# Nanobody substitutions against an Araucariaceae WPP domain-containing protein

The nanobody covers a mostly helical surface of its target, a WPP domain-containing protein from Araucariaceae, together with a loop near the start of the chain. This surface mixes hydrophobic side chains with serines, threonines and positively charged arginines.

The target sequence, which may be one domain of the protein, is: MAASQFSFSLWPPSERTRAAVVERMEKTLSSPSVLSKKYGQFDTEQAYSVAKRIEEEAFAASKDAATSESGDNGSHVLQFYSKEISKRMLEAAKSHASNQNTPHDNHSVSQEGAPNPATQASDS

The starting nanobody is: EVQLVESGGGLVQAGESLRLSCAASGSIDDIITVGWYRQPPGKQREGVAAIIDPDNIQYAESVKGRFAISKANAKNTVYLQMNSLRPEDTAVYYCKVWGIFGGYWGQGTQVTVSS

Structure prediction before any mutation:
């Protein structure tokens, strides 16, 4: 976009960079960390799914924010991308904690169509 | 707050080598991208080398084949090996690190290459 005196640009990140970001987010969510200690550890499959969604949202928001240069080519946008990731990671962790504390829906069991109270049993 | 400290700069003759180091003085969240920039006298800061992802290393055309960027994760340290130095490589060299949760600049180290 806007050319400066730099010979390369940091934005946008390649697919490989984006995949590496997803993997690091997944590790943070599914391993012991300050975040998971407060809000509960995700299992690996959940962590990956959430990390992928967060990265896609952060990337999209960063494209919208890529409007002017401030210093190095792409450096400002990359910092914004990191900030969006951090914000969304915290939000996801808080949501995870809330779901752990509330009763789940009537998915838990039995056959369909039964009006029996067993469809409301939680087993968690 | 994290500080990045560059070292290894100095005065050398054309054709010689230097290795710059950039060490973090605090805890850095997982590193995504590292880079070296330089500001030649009277010119704007320019990119020199970056490790953008595990397999994507980029160099400015003017340094390809002469400079090599690397990192040592065990010490949170980034290196720039500079071989076959030329007078036009004279500049203040800065490292920059981006982690998932933020980015940081070093203070800069002077490299002067005499003819």
């Amino acid at each position: 976009m806007a050319a400066s005196q730099f010979s390369f640009s940091l934005w946008p990140p390649s697919e490989r960079t984006r995949a590496a970001v997803v993997e690091r987010m997944e590790k943070t969510l599914s391993s012991p960390s300050v975040l998971s200690k407060k809000y509960g550890q995700f299992d690996t499959e959940q962590a990956y799914s959430v990390a992928k969604r967060i990265e896609e949202e952060a990337f999209a928001a960063s494209k919208d924010a890529a409007t002017s240069e401030s210093g190095d080519n792409g450096s400002h946008v990359l910092q914004f991308y990191s900030k969006e990731i951090s914000k969304r990671m915290l939000e996801a962790a808080k949501s995870h904690a809330s779901n752990q504390n509330t009763p789940h829906d009537n998915h838990s069991v039995s056959q369909e169509g039964a009006p029996n109270p067993a469809t409301q049993a939680s087993d968690s | 707050e994290v500080q990045l400290v560059e070292s290894g700069g100095g005065l050398v003759q054309a054709g010689e080598s230097l290795r710059l180091s950039c060490a973090a003085s605090g805890s850095i969240d997982d590193i995504i991208t590292v880079g070296w920039y330089r500001q030649p006298p009277g010119k704007q800061r320019e990119g020199v080398a970056a490790i953008i992802d595990p397999d994507n290393i980029q160099y400015a055309e003017s340094v390809k084949g002469r400079f090599a960027i690397s990192k040592a994760n065990a010490k949170n340290t980034v290196y720039l090996q500079m071989n076959s130095l030329r007078p036009e490589d004279t500049a203040v060299y800065y490292c920059k690190v981006w982690g998932i949760f933020g980015g940081y600049w070093g203070q800069g180290t002077q490299v002067t290459v005499s003819s």

All structures here are computed, and each outcome is a calculated assessment of the interface rather than a measurement. Residues are numbered sequentially along each chain, with no antibody numbering scheme. Each round makes substitutions in the running best, initially the starting nanobody, and is compared with it.

## The binding loops and the helical face

Round 1 changes F to S at position 101, in CDR3, the nanobody's third binding loop, and is predicted to be harmless. The phenylalanine lies against target S86, whereas the small serine finds no lasting partner. The nanobody shifts, and its W98 gains a hydrogen bond to target S82, which may offset the loss. The substitution is not kept.

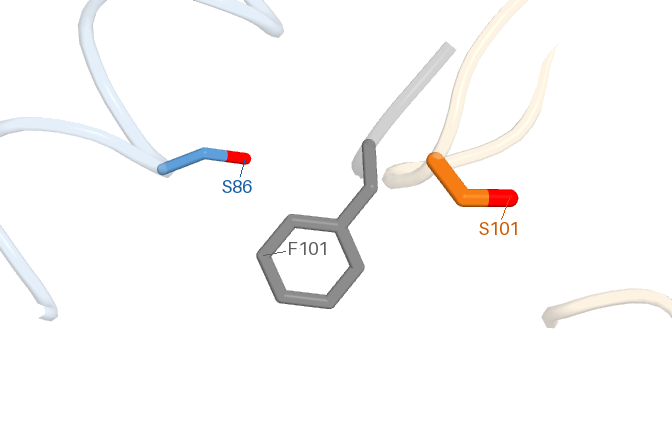
F to S at position 101 is shown with target S86, with the old side chain gray, the new one orange and the target blue. In every panel, a dashed line is a polar contact in that particular model; the discussion ignores those that don't recur across predictions.

Round 2 combines I to S at position 32 in CDR1 with D to I at position 53 in CDR2, and the pair is predicted to be harmful. Beforehand, binder I32 rests on target V21, and binder D53 hydrogen-bonds to target S14 and T17. Serine offers less hydrophobic surface and isoleucine cannot make those side-chain bonds, so either could be responsible. The variant cannot be placed reliably on the target and is dropped.

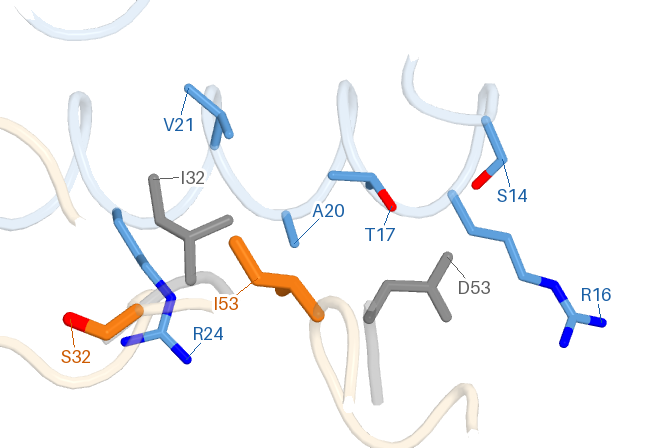
I to S at position 32 and D to I at position 53 are overlaid on the earlier pose, with target S14, T17 and V21.

In round 3, D to N at position 55 in CDR2 is predicted to be harmless. Removing the charge ends a salt bridge with target R16, although the asparagine still lies against that arginine. Binder I100 gains contact with target M25, while binder D30 loses target R24. The salt bridge appears dispensable here, but the running best stays the same.

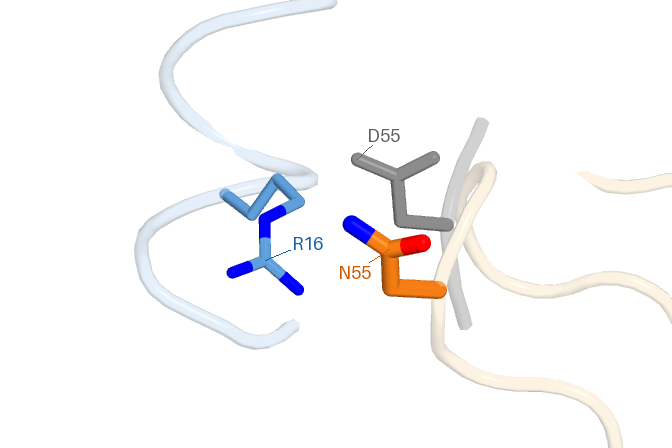
D to N at position 55 is shown with target R16.

Round 4 repeats D to N at position 55 and adds F to W at position 101, with a neutral predicted effect. The asparagine now only grazes target R16, and the larger ring at 101 meets target M89 in place of S86. Methionine is a suitable partner for an aromatic ring, but the exchange brings no net gain and neither substitution is kept.

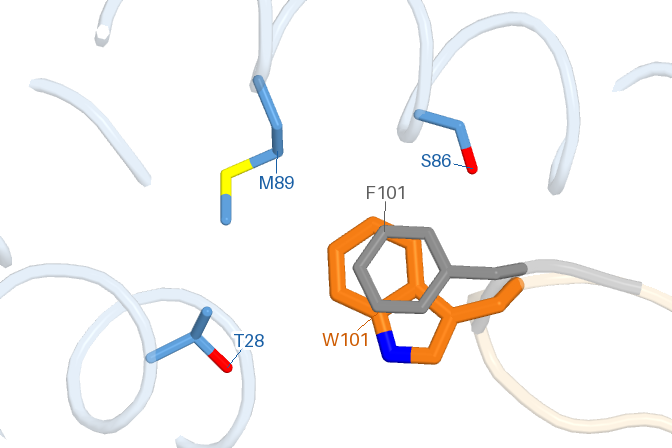
F to W at position 101 is shown with target T28, S86 and M89.

Round 5 alters CDR3 with W to I at position 98 and I to H at position 100, together predicted to be harmless. Position 98 keeps target L78 and trades L10 for Q79. The histidine keeps target R24, reaches M25, I85 and M89, and makes a backbone hydrogen bond to S86. Binder D53 rearranges its hydrogen bonds and forms a salt bridge with target R24, which binder D30 leaves. These gains and losses may cancel, and the pair is set aside.

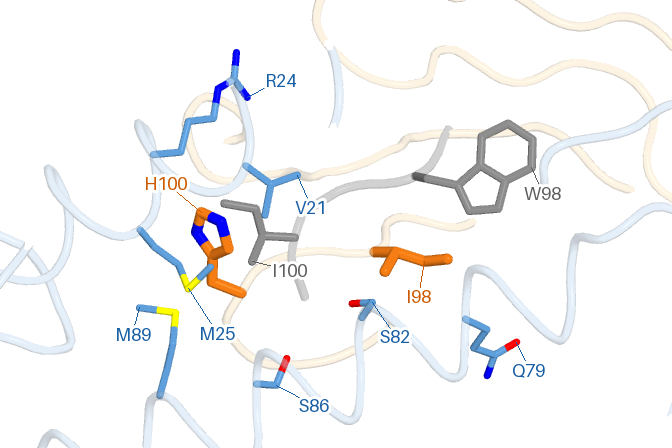
W to I at position 98 and I to H at position 100 are shown with target R24, M25, Q79, S86 and M89.

Round 6, with A to V at position 50 and D to Q at position 53, both in CDR2, is predicted to make little difference. Position 50 moves from target F8 to L10, one hydrophobic partner for another. Position 53 loses its bond to target S14 and holds T17 through a backbone hydrogen bond. The nanobody shifts, gaining CDR3 contacts with target Q79 and S86 but losing the CDR1 contact with R24. Neither substitution is retained.

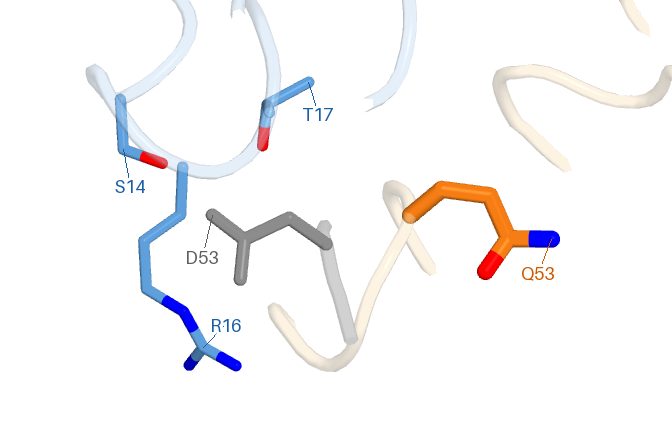
D to Q at position 53 is shown with target S14, R16 and T17.

In round 7, D to E at position 30 in CDR1 and P to L at position 54 in CDR2 are predicted to be harmless. The glutamate loses the aspartate's contact with target R24. The leucine brushes target T17 and A20, where proline had no stable partner. New contacts from binder I52 to target F8 and from binder W98 to the backbone of target S75 may compensate. The running best is unchanged.

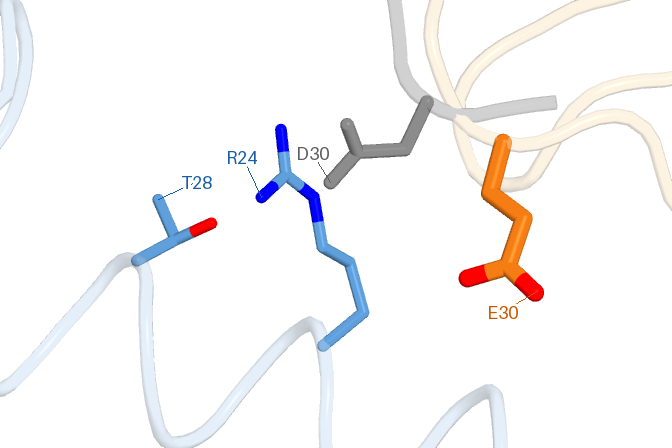
D to E at position 30 is shown with target R24 and T28.

## CDR3, CDR1 and the hydrophobic surface of the helices

Round 8 introduces I to L at position 32 and I to L at position 100, and the prediction is neutral. Binder L32 still rests on target V21, while binder L100 keeps target R24 and adds M25 and I85. Both substitutions preserve size and hydrophobicity, which may explain why they are tolerated. Neither is carried forward.

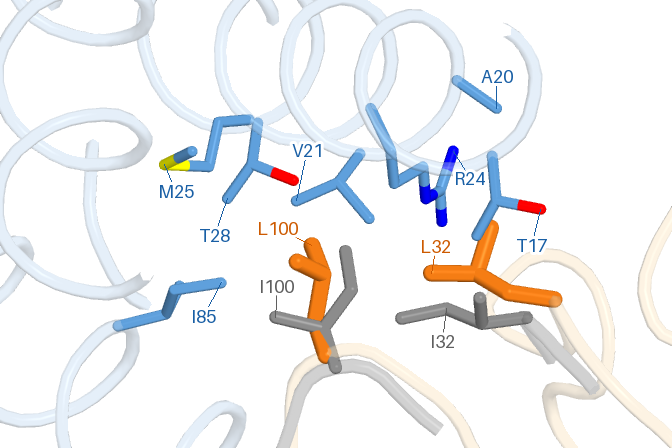
I to L at positions 32 and 100 is shown with target V21, R24, M25 and I85.

Round 9 pairs I to L at position 32 with F to Y at position 101, and is predicted to be helpful. The leucine contacts target T17 as well as V21. The tyrosine keeps target S86, extends over I85 and M89, and hydrogen-bonds to T28. Binder W98 and I100 also gain contact with target Q79 and I85, respectively. A ring tipped with a hydroxyl plausibly suits a hydrophobic patch bordered by threonine, although neither substitution is tested alone. Both enter the running best.

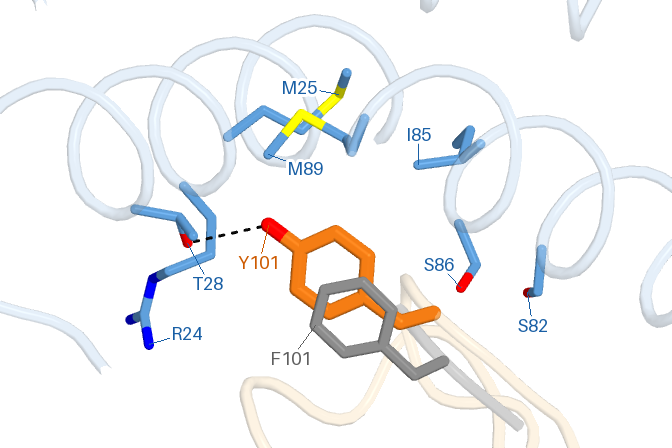
F to Y at position 101 is shown with target T28, I85, S86 and M89.

In round 10, I to Q at position 100 is predicted to be very harmful. The isoleucine sits against target V21, R24 and I85, and with glutamine no dependable bound arrangement emerges. This version of the nanobody may rely on hydrophobic packing there, though the uncertain structure cannot confirm it. Isoleucine stays.

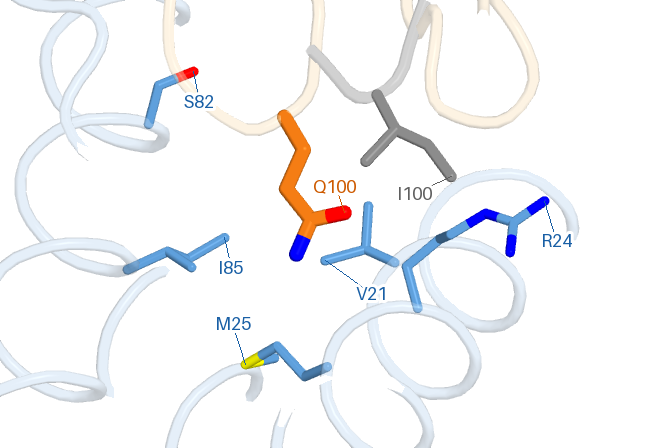
I to Q at position 100 is shown with target V21, R24 and I85.

Round 11 changes G to L at position 102 in CDR3, with a severely harmful predicted effect. The glycine only skims target S82, and the leucine variant has no trustworthy placement. A bulky side chain may crowd the helix or disturb the shape of the loop. The substitution is discarded.

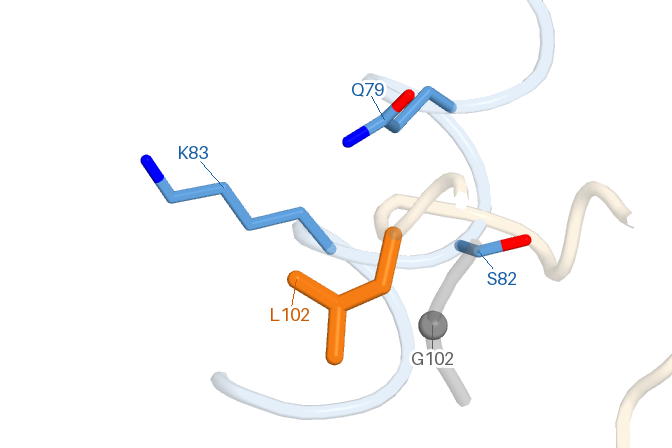
G to L at position 102 is overlaid on the earlier pose, with target Q79, S82 and K83.

Round 12 combines L to T at position 32 with Y to L at position 101, and is predicted to be strongly harmful. Threonine offers less hydrophobic surface to target T17 and V21. Leucine lacks both the ring that covers target I85, S86 and M89 and a hydroxyl for T28. The variant's position on the target is uncertain, the effects cannot be separated, and both substitutions are dropped.

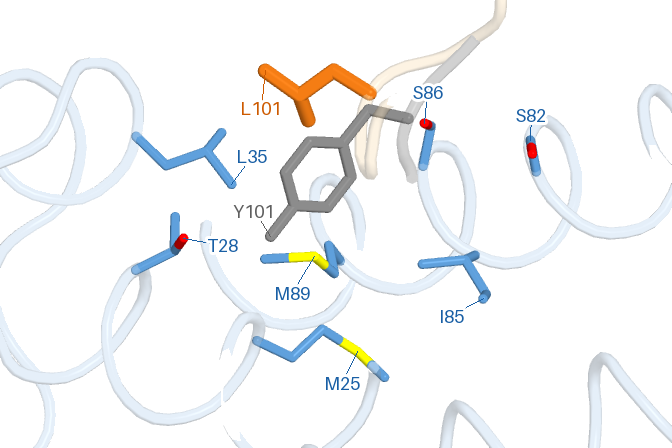
Y to L at position 101 is shown with target T28, I85, S86 and M89.

In round 13, G to T at position 103 in CDR3 is predicted to be helpful. Glycine makes no persistent contact, whereas threonine reaches target Q79, probably using surface that was left uncovered. Elsewhere, binder framework residue G47 forms a backbone hydrogen bond with target Q5, and binder A50 meets target F6. The threonine is carried forward.

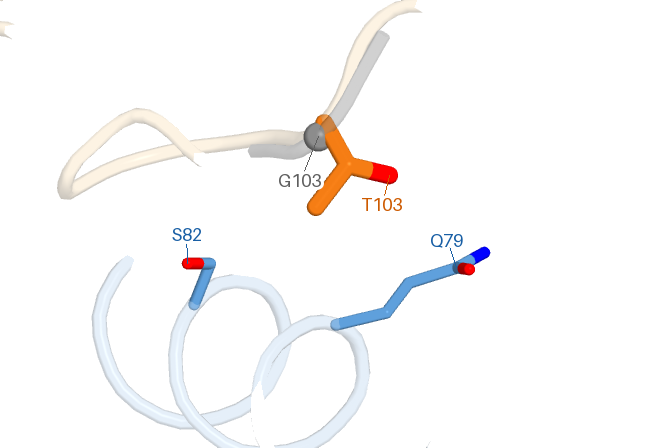
G to T at position 103 is shown with target Q79 and S82.

Round 14 makes T to V at position 33 in CDR1 and G to A at position 102, a combination predicted to be helpful. Position 33 still rests on target L78, position 102 still skims target S82, and the recent contacts with target Q5 and F6 disappear. The contacts therefore do not explain the gain. Valine may match the leucine better, or alanine may steady the loop without crowding it. Both join the running best.

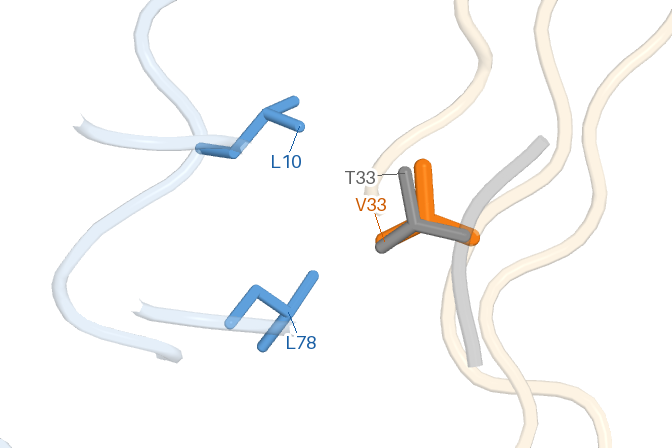
T to V at position 33 is shown with target L10 and L78.

## Around the target's arginines

Round 15, with D to E at position 30 and P to D at position 54, is predicted to be harmful. Binder D30 by now forms a salt bridge with target R24, which glutamate preserves. Position 54 loses the proline's packing against target R16, although binder D53 gains a salt bridge to that arginine. Either substitution could carry the cost, and neither is kept.

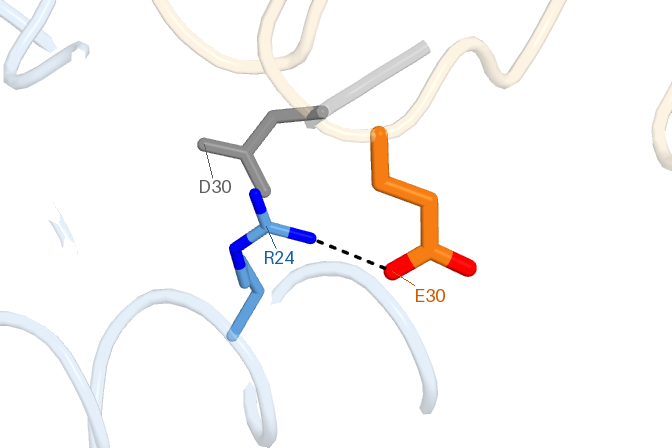
D to E at position 30 is shown with target R24.

In round 16, D to E at position 30 and I to Q at position 100 are together predicted to be harmless. The glutamate touches target R24 without the salt bridge. The glutamine loses target I85 and the backbone bond to S82, but stays against V21 and R24, hydrogen-bonding to the backbone of V21 and to R24. Binder Y101 loses its hold on target T28. The new polar bonds may balance these losses, and the running best stands.

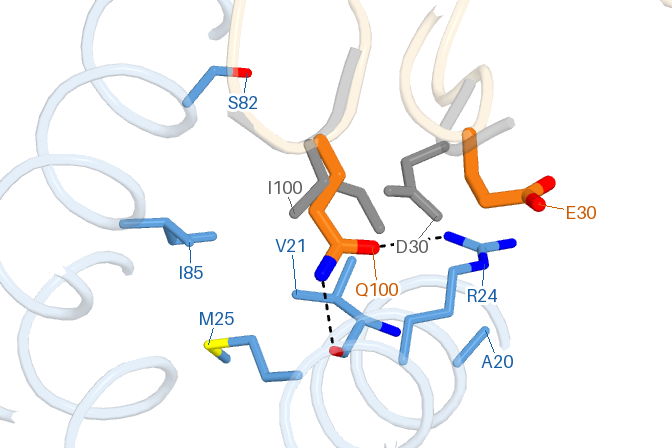
D to E at position 30 and I to Q at position 100 are shown with target V21, R24, S82 and I85.

Round 17 makes I to Q at position 100 alone, and it too is predicted to be harmless. The glutamine makes the same exchange of contacts, and binder Y101 again leaves target T28. The contrast with round 10 suggests that binder V33, A102 and T103, acquired since, collectively make the interface less dependent on the isoleucine. Glutamine is not adopted.

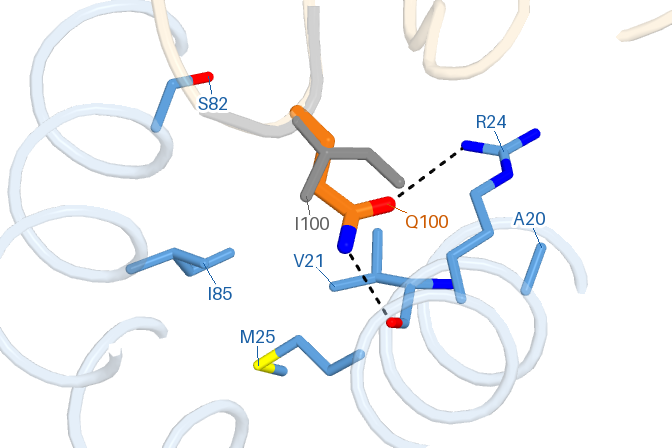
I to Q at position 100 is shown with target V21, R24, S82 and I85.

Round 18 isolates D to E at position 30, which is predicted to be harmful. Both acids lie against target R24 and form a salt bridge with it, so the contacts leave the result unexplained. Any cost of the longer side chain seems to depend on context, given the neutral combinations in rounds 7 and 16. Aspartate stays.

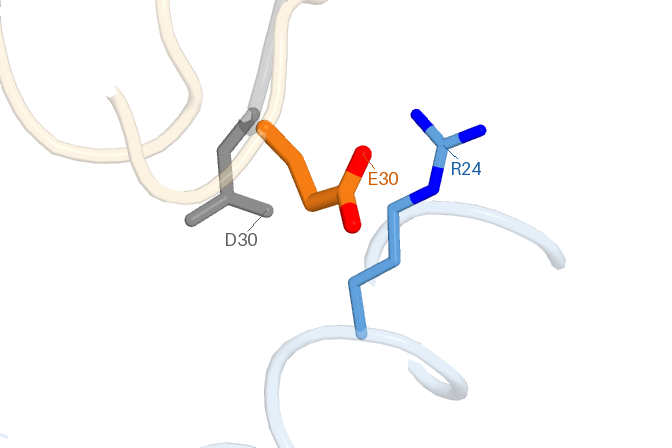
D to E at position 30 is shown with target R24.

## The whole interface

The best design overall comes from round 14 and is predicted to be far better than the start. It carries I to L at position 32, T to V at position 33, F to Y at position 101, G to A at position 102 and G to T at position 103, and its interface is modelled with confidence.

Its sequence is: EVQLVESGGGLVQAGESLRLSCAASGSIDDILVVGWYRQPPGKQREGVAAIIDPDNIQYAESVKGRFAISKANAKNTVYLQMNSLRPEDTAVYYCKVWGIYATYWGQGTQVTVSS

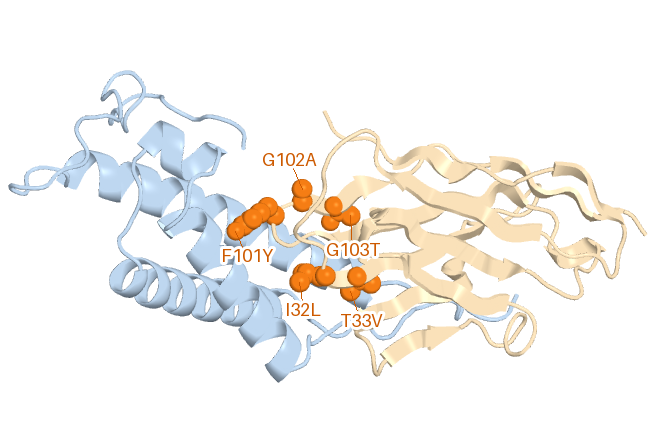
The final complex is shown with the target pale blue, the binder pale orange and the side chains that differ from the start as orange spheres.

The predictions favor a binder whose CDR3 covers the target's helices with hydrophobic side chains supported by hydrogen bonds. Tyrosine at 101 spans target M25, I85, S86 and M89 and bonds to T28, while isoleucine at 100 covers target V21, R24 and I85. Binder W98 lies on target L10 and L78, and binder K96 and G99 bond to target S75 and S82, respectively. A small residue is favored at 102, and threonine at 103, against target Q79, is the only substitution predicted to help in isolation.

Around this core, the favored design has aliphatic residues at 32 and 33, finally facing target Y81 and L78, and aspartate at 30 beside target R24. Binder P54 and D55 meet target R16, although the charge at 55 appears optional in the starting design. Binder Y37, A50, I52 and Q58 cover the target loop from F8 to L10.

The predictions argue against leucine at 102 and against glutamate at 30, whether alone or with aspartate at 54. They also disfavor a small polar residue at 32 combined with an aliphatic replacement at 53 or 101. Glutamine at 100 is tolerated only in the improved interface, so a hydrophobic side chain remains the safer predicted choice there.